# Editing a minibinder against an SCP2 domain-containing protein

Our target is an SCP2 domain-containing protein from Pseudomonadota: MTPPDRFARLPRLLAADADLMRRGHWLTVECRIDIGAEPFFLSISAGAIANLDRGLRLMRSTAFTFRAAEEAWARYWEPIPKPGWHDLFALTKRGAASMEGDLRPLLQNLQYFKDLLALPRLAQGA

Our starting binder: GMTLEEIVRRIIAILEASLRAMEAAGAPYDPARRKKYKLYVIYLAFFREQLRKIEAGERPIDERNARTFLHHIAN

Backbone model:
């Protein structure tokens, strides 16, 4: 299963994790997650995924973008990632990922996003 | 353990020291390093605002999220 295909499973993965949704209850945000050349537009409403659109959407307004190469996401989503590839900020620290835009929702809800973006580790490989 | 204010002040101190080191190494003028420099400027502004909120009695970042961030930038 490719990294974009794994990420596309995120709405189902989050729906199975009521505790994580509850921890994000006060969070409503539009953000963009880039997996290599494939942008995803993620709408979070009260800690749940209201929508996940795969592919470029012109004129879509988002608070922030988190971007990494497909290969970086593949390493990050290994069941037991190696040190330096195991954490979002480890990726940004080594230059394997970048962030831009209004980072306040991300920083205010850092643990929620770390757990959310790690959920694809649970997706079965094809 | 550290209070939320102590955590936020420690984060600010680390970010300030990191930015001074990046400036001394020419990061604002080097395209390869400028992205990290700008990111740290954004981080600093965010945590200075959290400190202002703490001092004003407004609701700041949760302690757990602040602790998580401190762990990442201190290592």
């Amino acid at each position: 299963m490719t990294p974009p295909d794994r990420f596309a499973r995120l709405p189902r993965l989050l729906a199975a994790d009521a505790d994580l949704m509850r921890r994000g209850h006060w969070l409503t945000v539009e953000c963009r997650i880039d997996i290599g050349a494939e942008p995803f537009f993620l709408s979070i409403s009260a800690g749940a995924i209201a929508n996940l659109d795969r592919g470029l959407r012109l004129m879509r307004s988002t608070a922030f973008t988190f971007r990494a190469a497909e290969e970086a996401w593949a390493r990050y989503w290994e069941p037991i990632p190696k040190p330096g590839w195991h954490d979002l900020f480890a990726l940004t620290k080594r230059g394997a990922a970048s962030m831009e835009g209004d980072l306040r929702p991300l920083l205010q809800n850092l643990q929620y996003f770390k757990d959310l973006l790690a959920l694809p580790r649970l997706a079965q490989g094809a | 353990g550290m209070t939320l204010e102590e955590i936020v002040r420690r984060i600010i101190a680390i970010l300030e020291a990191s930015l001074r080191a990046m400036e001394a190494a020419g990061a604002p003028y080097d395209p390869a390093r400028r992205k990290k420099y700008k990111l740290y400027v954004i981080y600093l502004a965010f945590f200075r605002e959290q400190l202002r909120k703490i001092e004003a009695g407004e609701r700041p970042i949760d302690e757990r999220n602040a602790r998580t961030f401190l762990h990442h930038i201190a290592n």

Every structure and outcome here is a computed prediction, not a measurement.

## Lys36Glu/Tyr43Phe

We begin on the binder's second helix, where Tyr43 rests against the target's Met99 and Leu107, and Lys36 has no lasting contact. As a result of Lys36Glu/Tyr43Phe, predicted affinity increases.

Phe43 keeps target Leu107 and trades Met99 for Phe89, while Glu36 stays free. This greasy patch may prefer a ring without a hydroxyl, though we cannot separate the edits. We carry both forward in the reference, our best design so far.

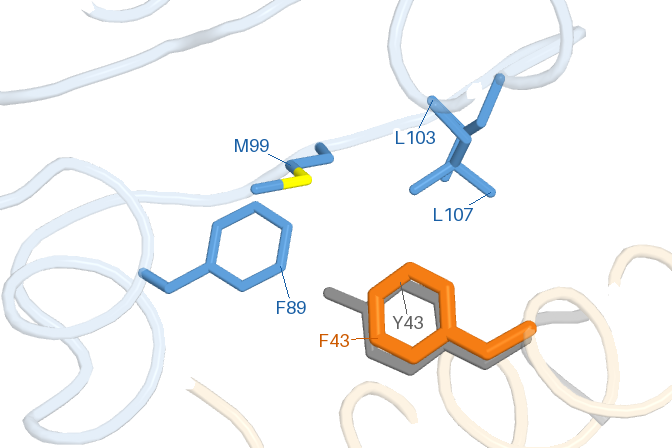
Tyr43Phe, with the old side chain gray, the new one orange, and target Phe89, Met99, Leu103 and Leu107 blue. Here and below, any dashes link polar atoms that lie close in one sampled model; the description keeps to bonds found in a majority of the models.

## Leu39Tyr/Ile42Arg/Phe46Asp

Along the same helix, Leu39 grazes target Thr92, Met99 and Leu103, Ile42 meets Leu103, and Phe46 lies across Arg104, Leu107 and Gln108. Predicted affinity for this mutant goes down sharply.

No reliable binding arrangement emerges. Placing charges against the target's leucines is a plausible cause.

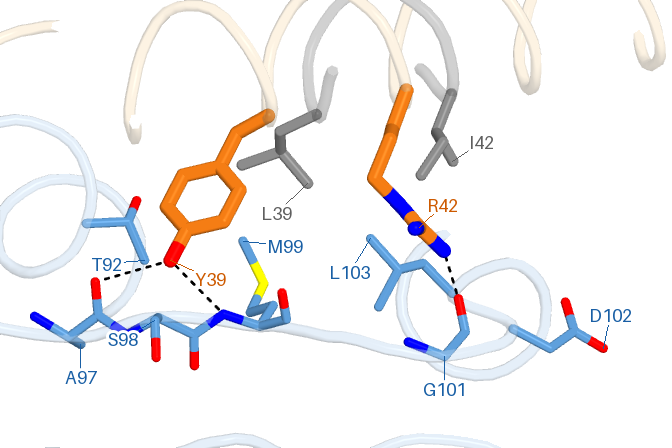
Leu39Tyr/Ile42Arg near target Thr92, Met99 and Leu103.

## Lys35Gln/Thr68Ser

Lys35, on helix 2, has no steady partner. Thr68, on helix 3, touches target Leu110 and Lys114 and hydrogen-bonds to Gln111. The modelled interaction between the target and this mutant is essentially unaffected.

Ser68 keeps that bond and adds hydrogen bonding to target Lys114, perhaps offsetting the lost methyl group. The reference stands.

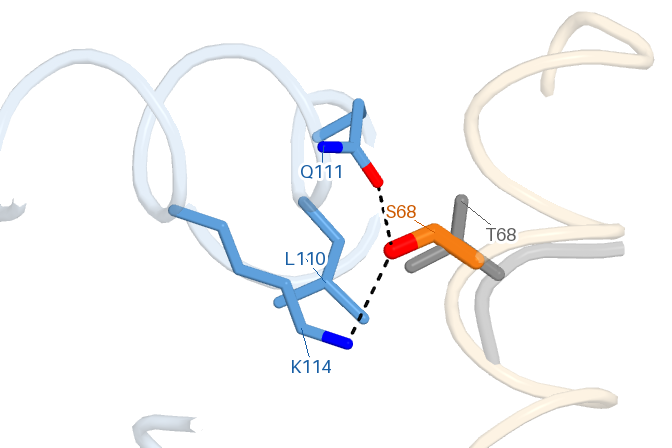
Thr68Ser beside target Leu110, Gln111 and Lys114.

## Thr68Ser/His72Tyr

Now the same serine comes with an edit at His72, which leans on target Phe89 from helix 3. With Thr68Ser/His72Tyr, predicted affinity holds.

Ser68 bonds as before, and Tyr72 meets the same phenylalanine, so the larger ring seems to add little. Neither edit is kept.

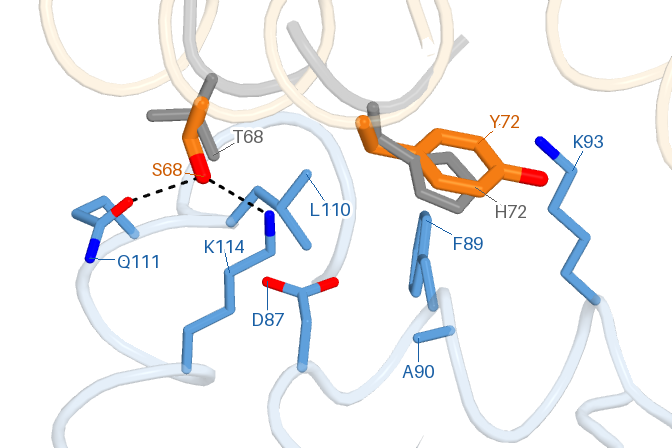
Thr68Ser/His72Tyr with target Phe89, Lys93, Gln111 and Lys114.

## Lys35Gln/Lys38Arg/Thr68Ser

Here Lys35Gln/Thr68Ser is joined by an edit at Lys38, another helix 2 residue without a target partner. Predicted affinity for this mutant stays about the same.

Ser68 repeats its bonds, while Arg38 keeps the charge and finds no contact, which probably explains why it changes nothing. We keep the reference.

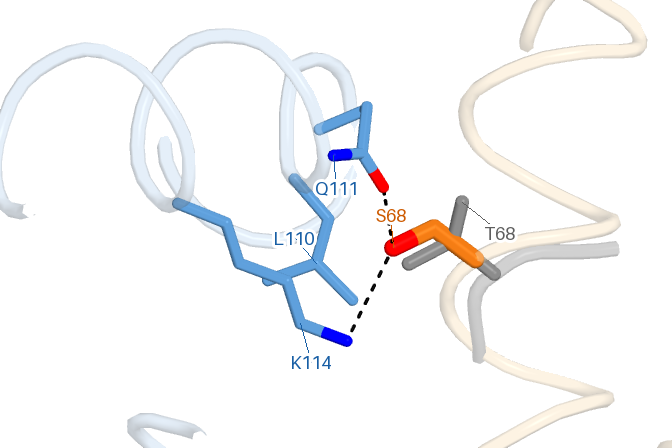
Thr68Ser facing target Leu110, Gln111 and Lys114.

## Phe43Asn/Phe46Leu/Arg64Asn

Phe43 sits against target Phe89 and Leu107, and Phe46 shares that leucine. Arg64, on helix 3, touches target Gln111, close to the like-charged Arg23. The predicted interaction with this mutant suffers badly.

The binder cannot be placed with confidence. Removing both rings may strip too much nonpolar surface, whatever relief comes from losing the charge.

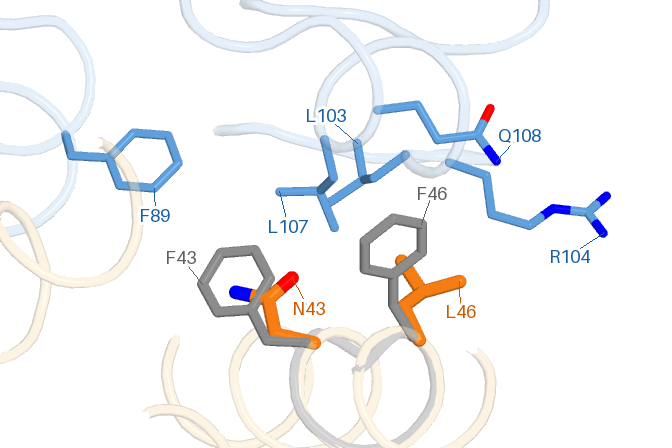
Phe43Asn/Phe46Leu overlaid on the reference pose, with target Phe89, Arg104, Leu107 and Gln108.

## Phe43Met/Asn65His/Thr68Met

Look now at Asn65 on helix 3, which hydrogen-bonds to the target backbone at Gln108, Leu110 and Gln111. It changes along with Phe43, on the greasy patch, and Thr68, bonded to target Gln111. As a result of these edits, computed affinity decreases steeply.

We get no trustworthy pose. Histidine may not reproduce the amide's bonding geometry, and methionine lacks threonine's hydroxyl.

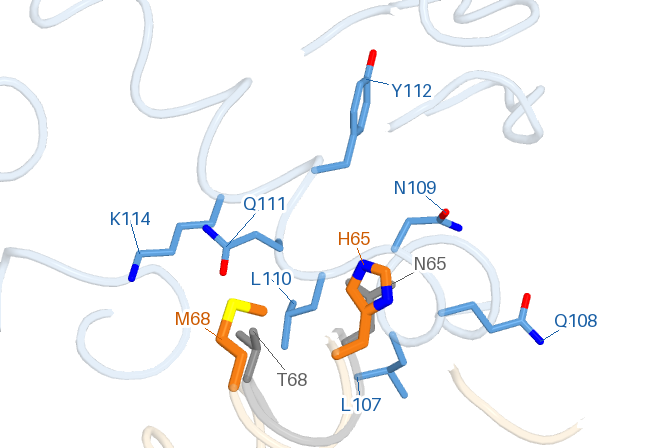
Asn65His/Thr68Met near target Gln108, Leu110, Gln111 and Lys114.

## Phe69Met/His71Tyr/His72Tyr

Further along helix 3, Phe69 nestles among target Phe89, Leu107 and Leu110. His72 also meets that phenylalanine, while His71 has no regular partner. Predicted affinity for this mutant goes far down.

Met69 keeps the same neighbours, Tyr71 stays free, and Tyr72 additionally reaches target Lys93. However, binder Ile61 and Asn65 lose their packing against target Gln108. That shift may matter, but we cannot assign it to one edit.

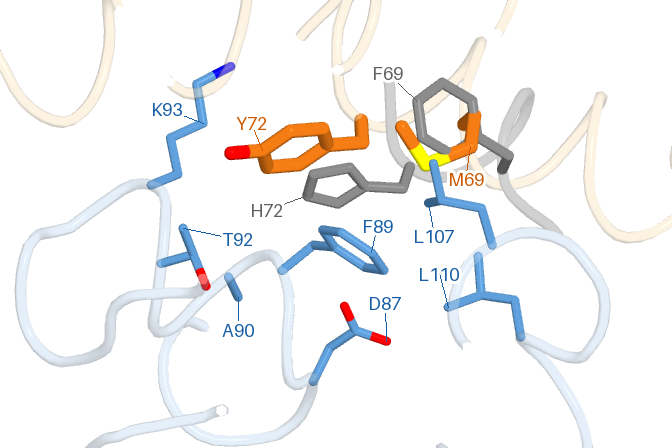
Phe69Met/His72Tyr with target Phe89, Lys93, Leu107 and Leu110.

## Lys53Gln/Asn65Tyr

Lys53, on helix 2, only brushes target Gln108, whereas Asn65 holds the backbone there. The modelled interaction between the target and this mutant suffers severely.

No dependable complex appears. A bulky tyrosine probably cannot fit where the small amide makes its bonds.

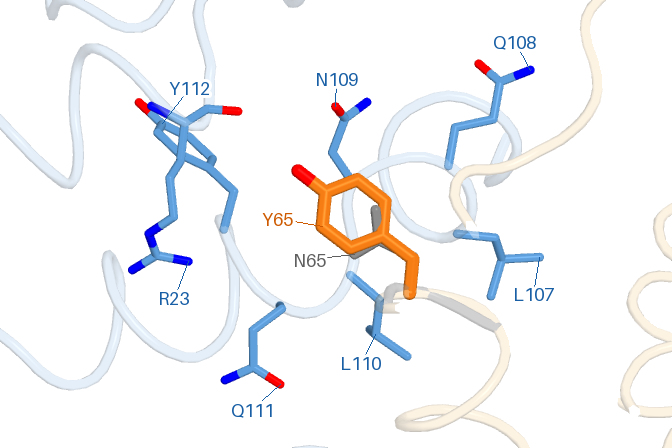
Asn65Tyr overlaid on the reference pose, with target Gln108, Asn109, Leu110 and Gln111.

## Asn65Ser/Phe69Leu/His71Tyr

What about smaller residues for the backbone-bonded Asn65 and for Phe69 on the greasy patch, with tyrosine at the free His71? As a result of these edits, predicted affinity decreases greatly.

Leu69 retains the ring's partners and Tyr71 finds none. Ser65 touches target Leu110 but makes none of the backbone bonds, a likely cost. Notice, though, that His71Tyr again accompanies a large drop.

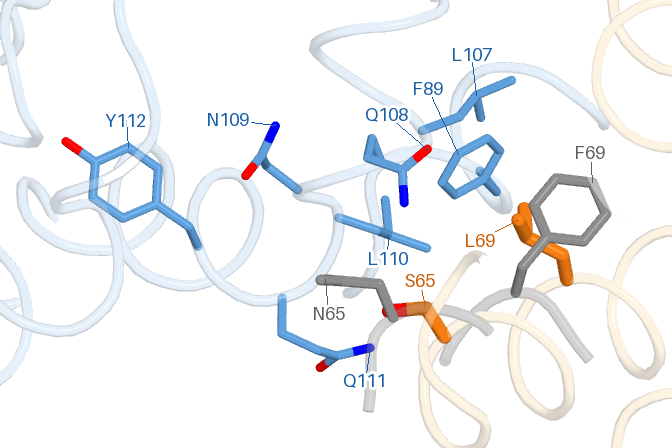
Asn65Ser/Phe69Leu among target Phe89, Leu107, Gln108 and Leu110.

## Phe43Ser/Phe69Asn

Next, both binder rings that touch target Phe89 and Leu107 become small and polar. Predicted affinity for this mutant stays roughly the same.

Ser43 hardly reaches target Leu107, but Asn69 hydrogen-bonds to that leucine's backbone and contacts Leu110. The new bond may compensate for lost packing, although the contacts do not fully explain such tolerance. The reference is unchanged.

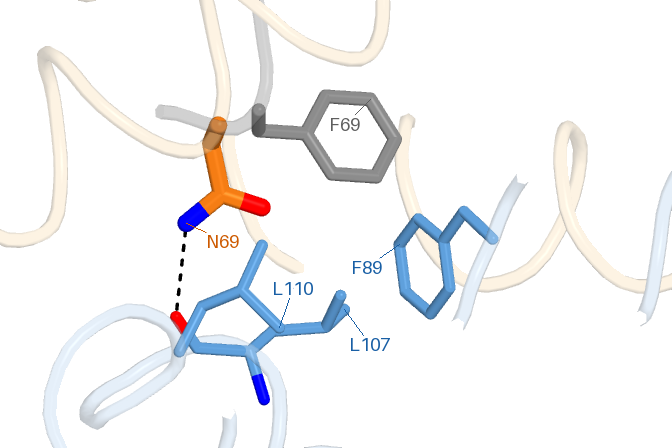
Phe69Asn beside target Phe89, Leu107 and Leu110.

## Phe43Ile/Arg59Pro/Arg64Lys

Phe43, on target Phe89 and Leu107, now changes with Arg59, a loop residue skimming target Trp26, and Arg64, which touches target Gln111. The computed interaction with this mutant suffers heavily.

Ile43 keeps only the leucine, Pro59 loses touch, and Lys64 behaves like the arginine. Those small differences explain little; proline may strain the binder's loop.

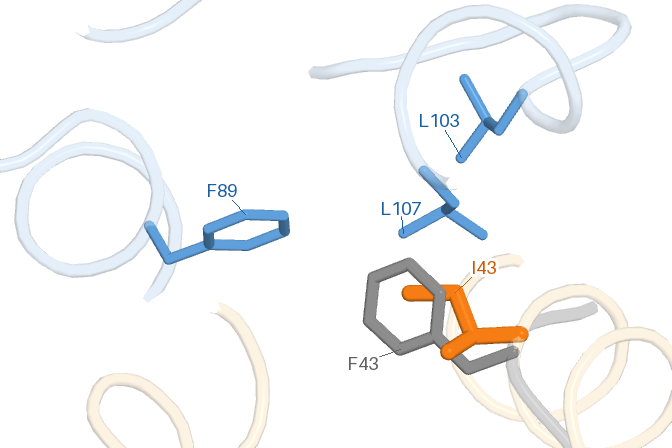
Phe43Ile near target Phe89, Leu103 and Leu107.

## Leu39Ile/Phe69Ala

Recall that Leu39 lightly touches target Met99, and Phe69 spans target Phe89, Leu107 and Leu110. As a result of Leu39Ile/Phe69Ala, expected affinity decreases.

Ile39 settles onto the methionine, but Ala69 scarcely reaches target Leu110. Alanine probably gives up packing without offering asparagine's hydrogen bond in return.

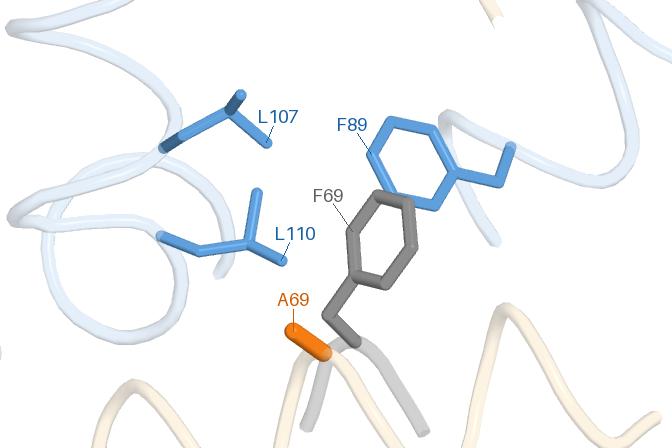
Phe69Ala with target Phe89, Leu107 and Leu110.

## Tyr29His/Lys38Glu/Arg48Lys

Tyr29 lies in a binder loop, Lys38 and Arg48 lie on helix 2, and none steadily touches the target. Predicted affinity for this mutant stays about level.

The replacements also remain out of contact, which is presumably why even a charge reversal is tolerated. None is carried forward.

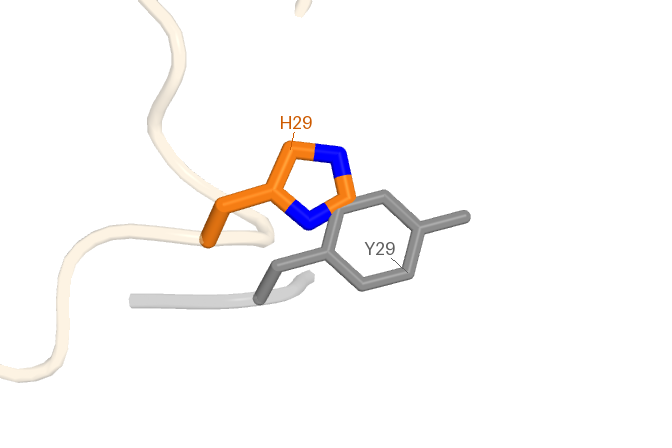
Tyr29His, with no target residue near enough to draw.

## Lys35Gln/Thr68Ser/Phe69Met

This mutant combines familiar edits at the free Lys35, at Thr68 beside target Gln111, and at Phe69 on the greasy patch. Its predicted interaction with the target benefits, and it becomes the reference.

Met69 lies against target Phe89 and Leu110, Ser68 bonds to Gln111 and Lys114, and Gln35 grazes Ser98. Binder Glu36 now meets target Lys93. Since Lys35Gln/Thr68Ser alone is neutral, methionine appears to make the difference here, perhaps by flexing to fit beside serine. The earlier drop alongside His71Tyr/His72Tyr warns us that its company matters.

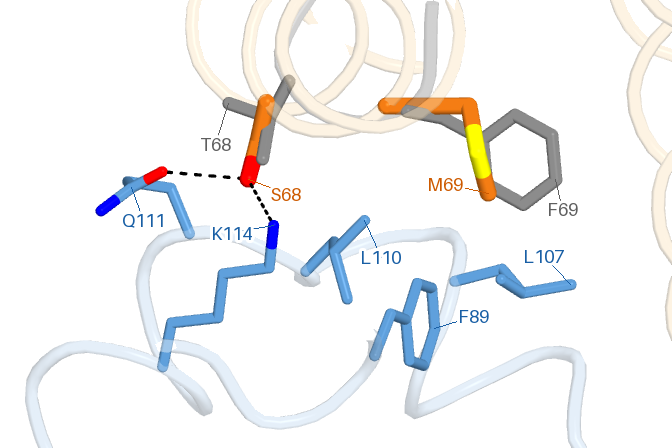
Thr68Ser/Phe69Met among target Phe89, Leu110, Gln111 and Lys114.

## Ile42Val/Ile61Val

Ile42 contacts target Leu103, and Ile61, in a binder loop, contacts target Gln108. With both trimmed to valine, predicted affinity holds.

Each valine keeps its partner, so the extra carbon seems dispensable. We stay with the reference.

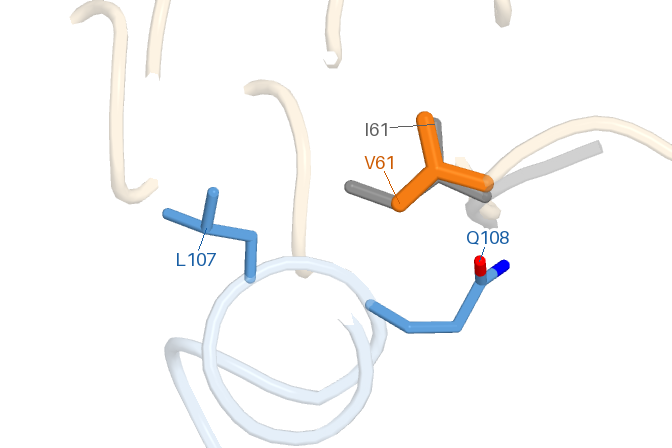
Ile61Val near target Leu107 and Gln108.

## Phe46Tyr/Gln50Arg/Asn65Gln

These edits surround target Gln108: Phe46 presses on it, Gln50 brushes it from helix 2, and Asn65 bonds to its backbone. Predicted affinity for this mutant goes down a long way.

The pose is too uncertain to read. Glutamine's extra length may misplace the amide, though the added hydroxyl or charge could also contribute.

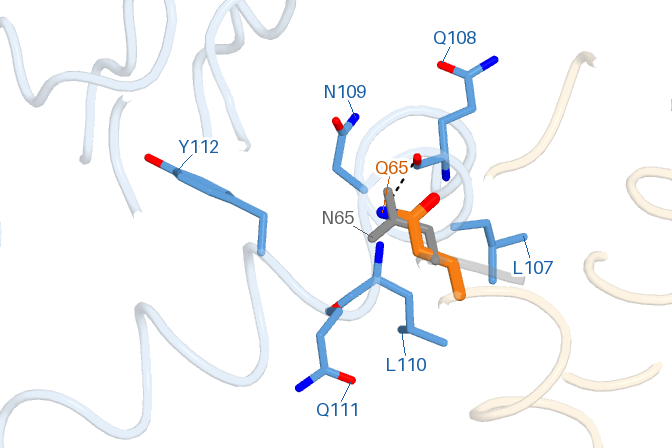
Asn65Gln beside target Gln108, Asn109, Leu110 and Gln111.

## Lys35Gln/Lys36Glu/Tyr43Phe/Thr68Ser/Phe69Met

Our best design overall carries these edits, has a confidently modelled interface, and is predicted to bind far better than the start: GMTLEEIVRRIIAILEASLRAMEAAGAPYDPARRQEYKLYVIFLAFFREQLRKIEAGERPIDERNARSMLHHIAN

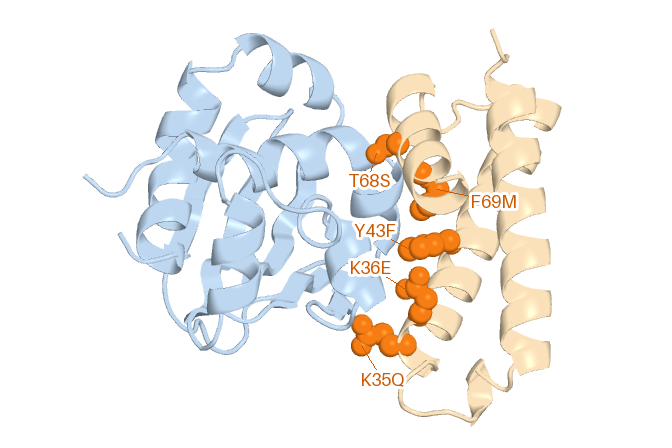
The whole final complex, with the target pale blue, the binder pale orange, and side chains that differ from the start as orange spheres.

So what does this target want? On the binder's helix 2, the predictions favor nonpolar side chains at 39, 42, 43 and 46, covering target Phe89, Met99, Leu103 and Leu107, with phenylalanine at 43 and 46. On helix 3, they favor Asn65 against the target backbone, a small hydroxyl residue at 68, and methionine at 69 alongside Ser68. Rings at 43 and 69 are not indispensable, since Ser43 with Asn69 is tolerated.

The predictions argue against replacing Asn65, as every mutant that does so fares far worse. They also discourage charges at 42 and 46, alanine at 69, proline at 59 and tyrosine at 71, though each of these warnings comes from edits made in combination.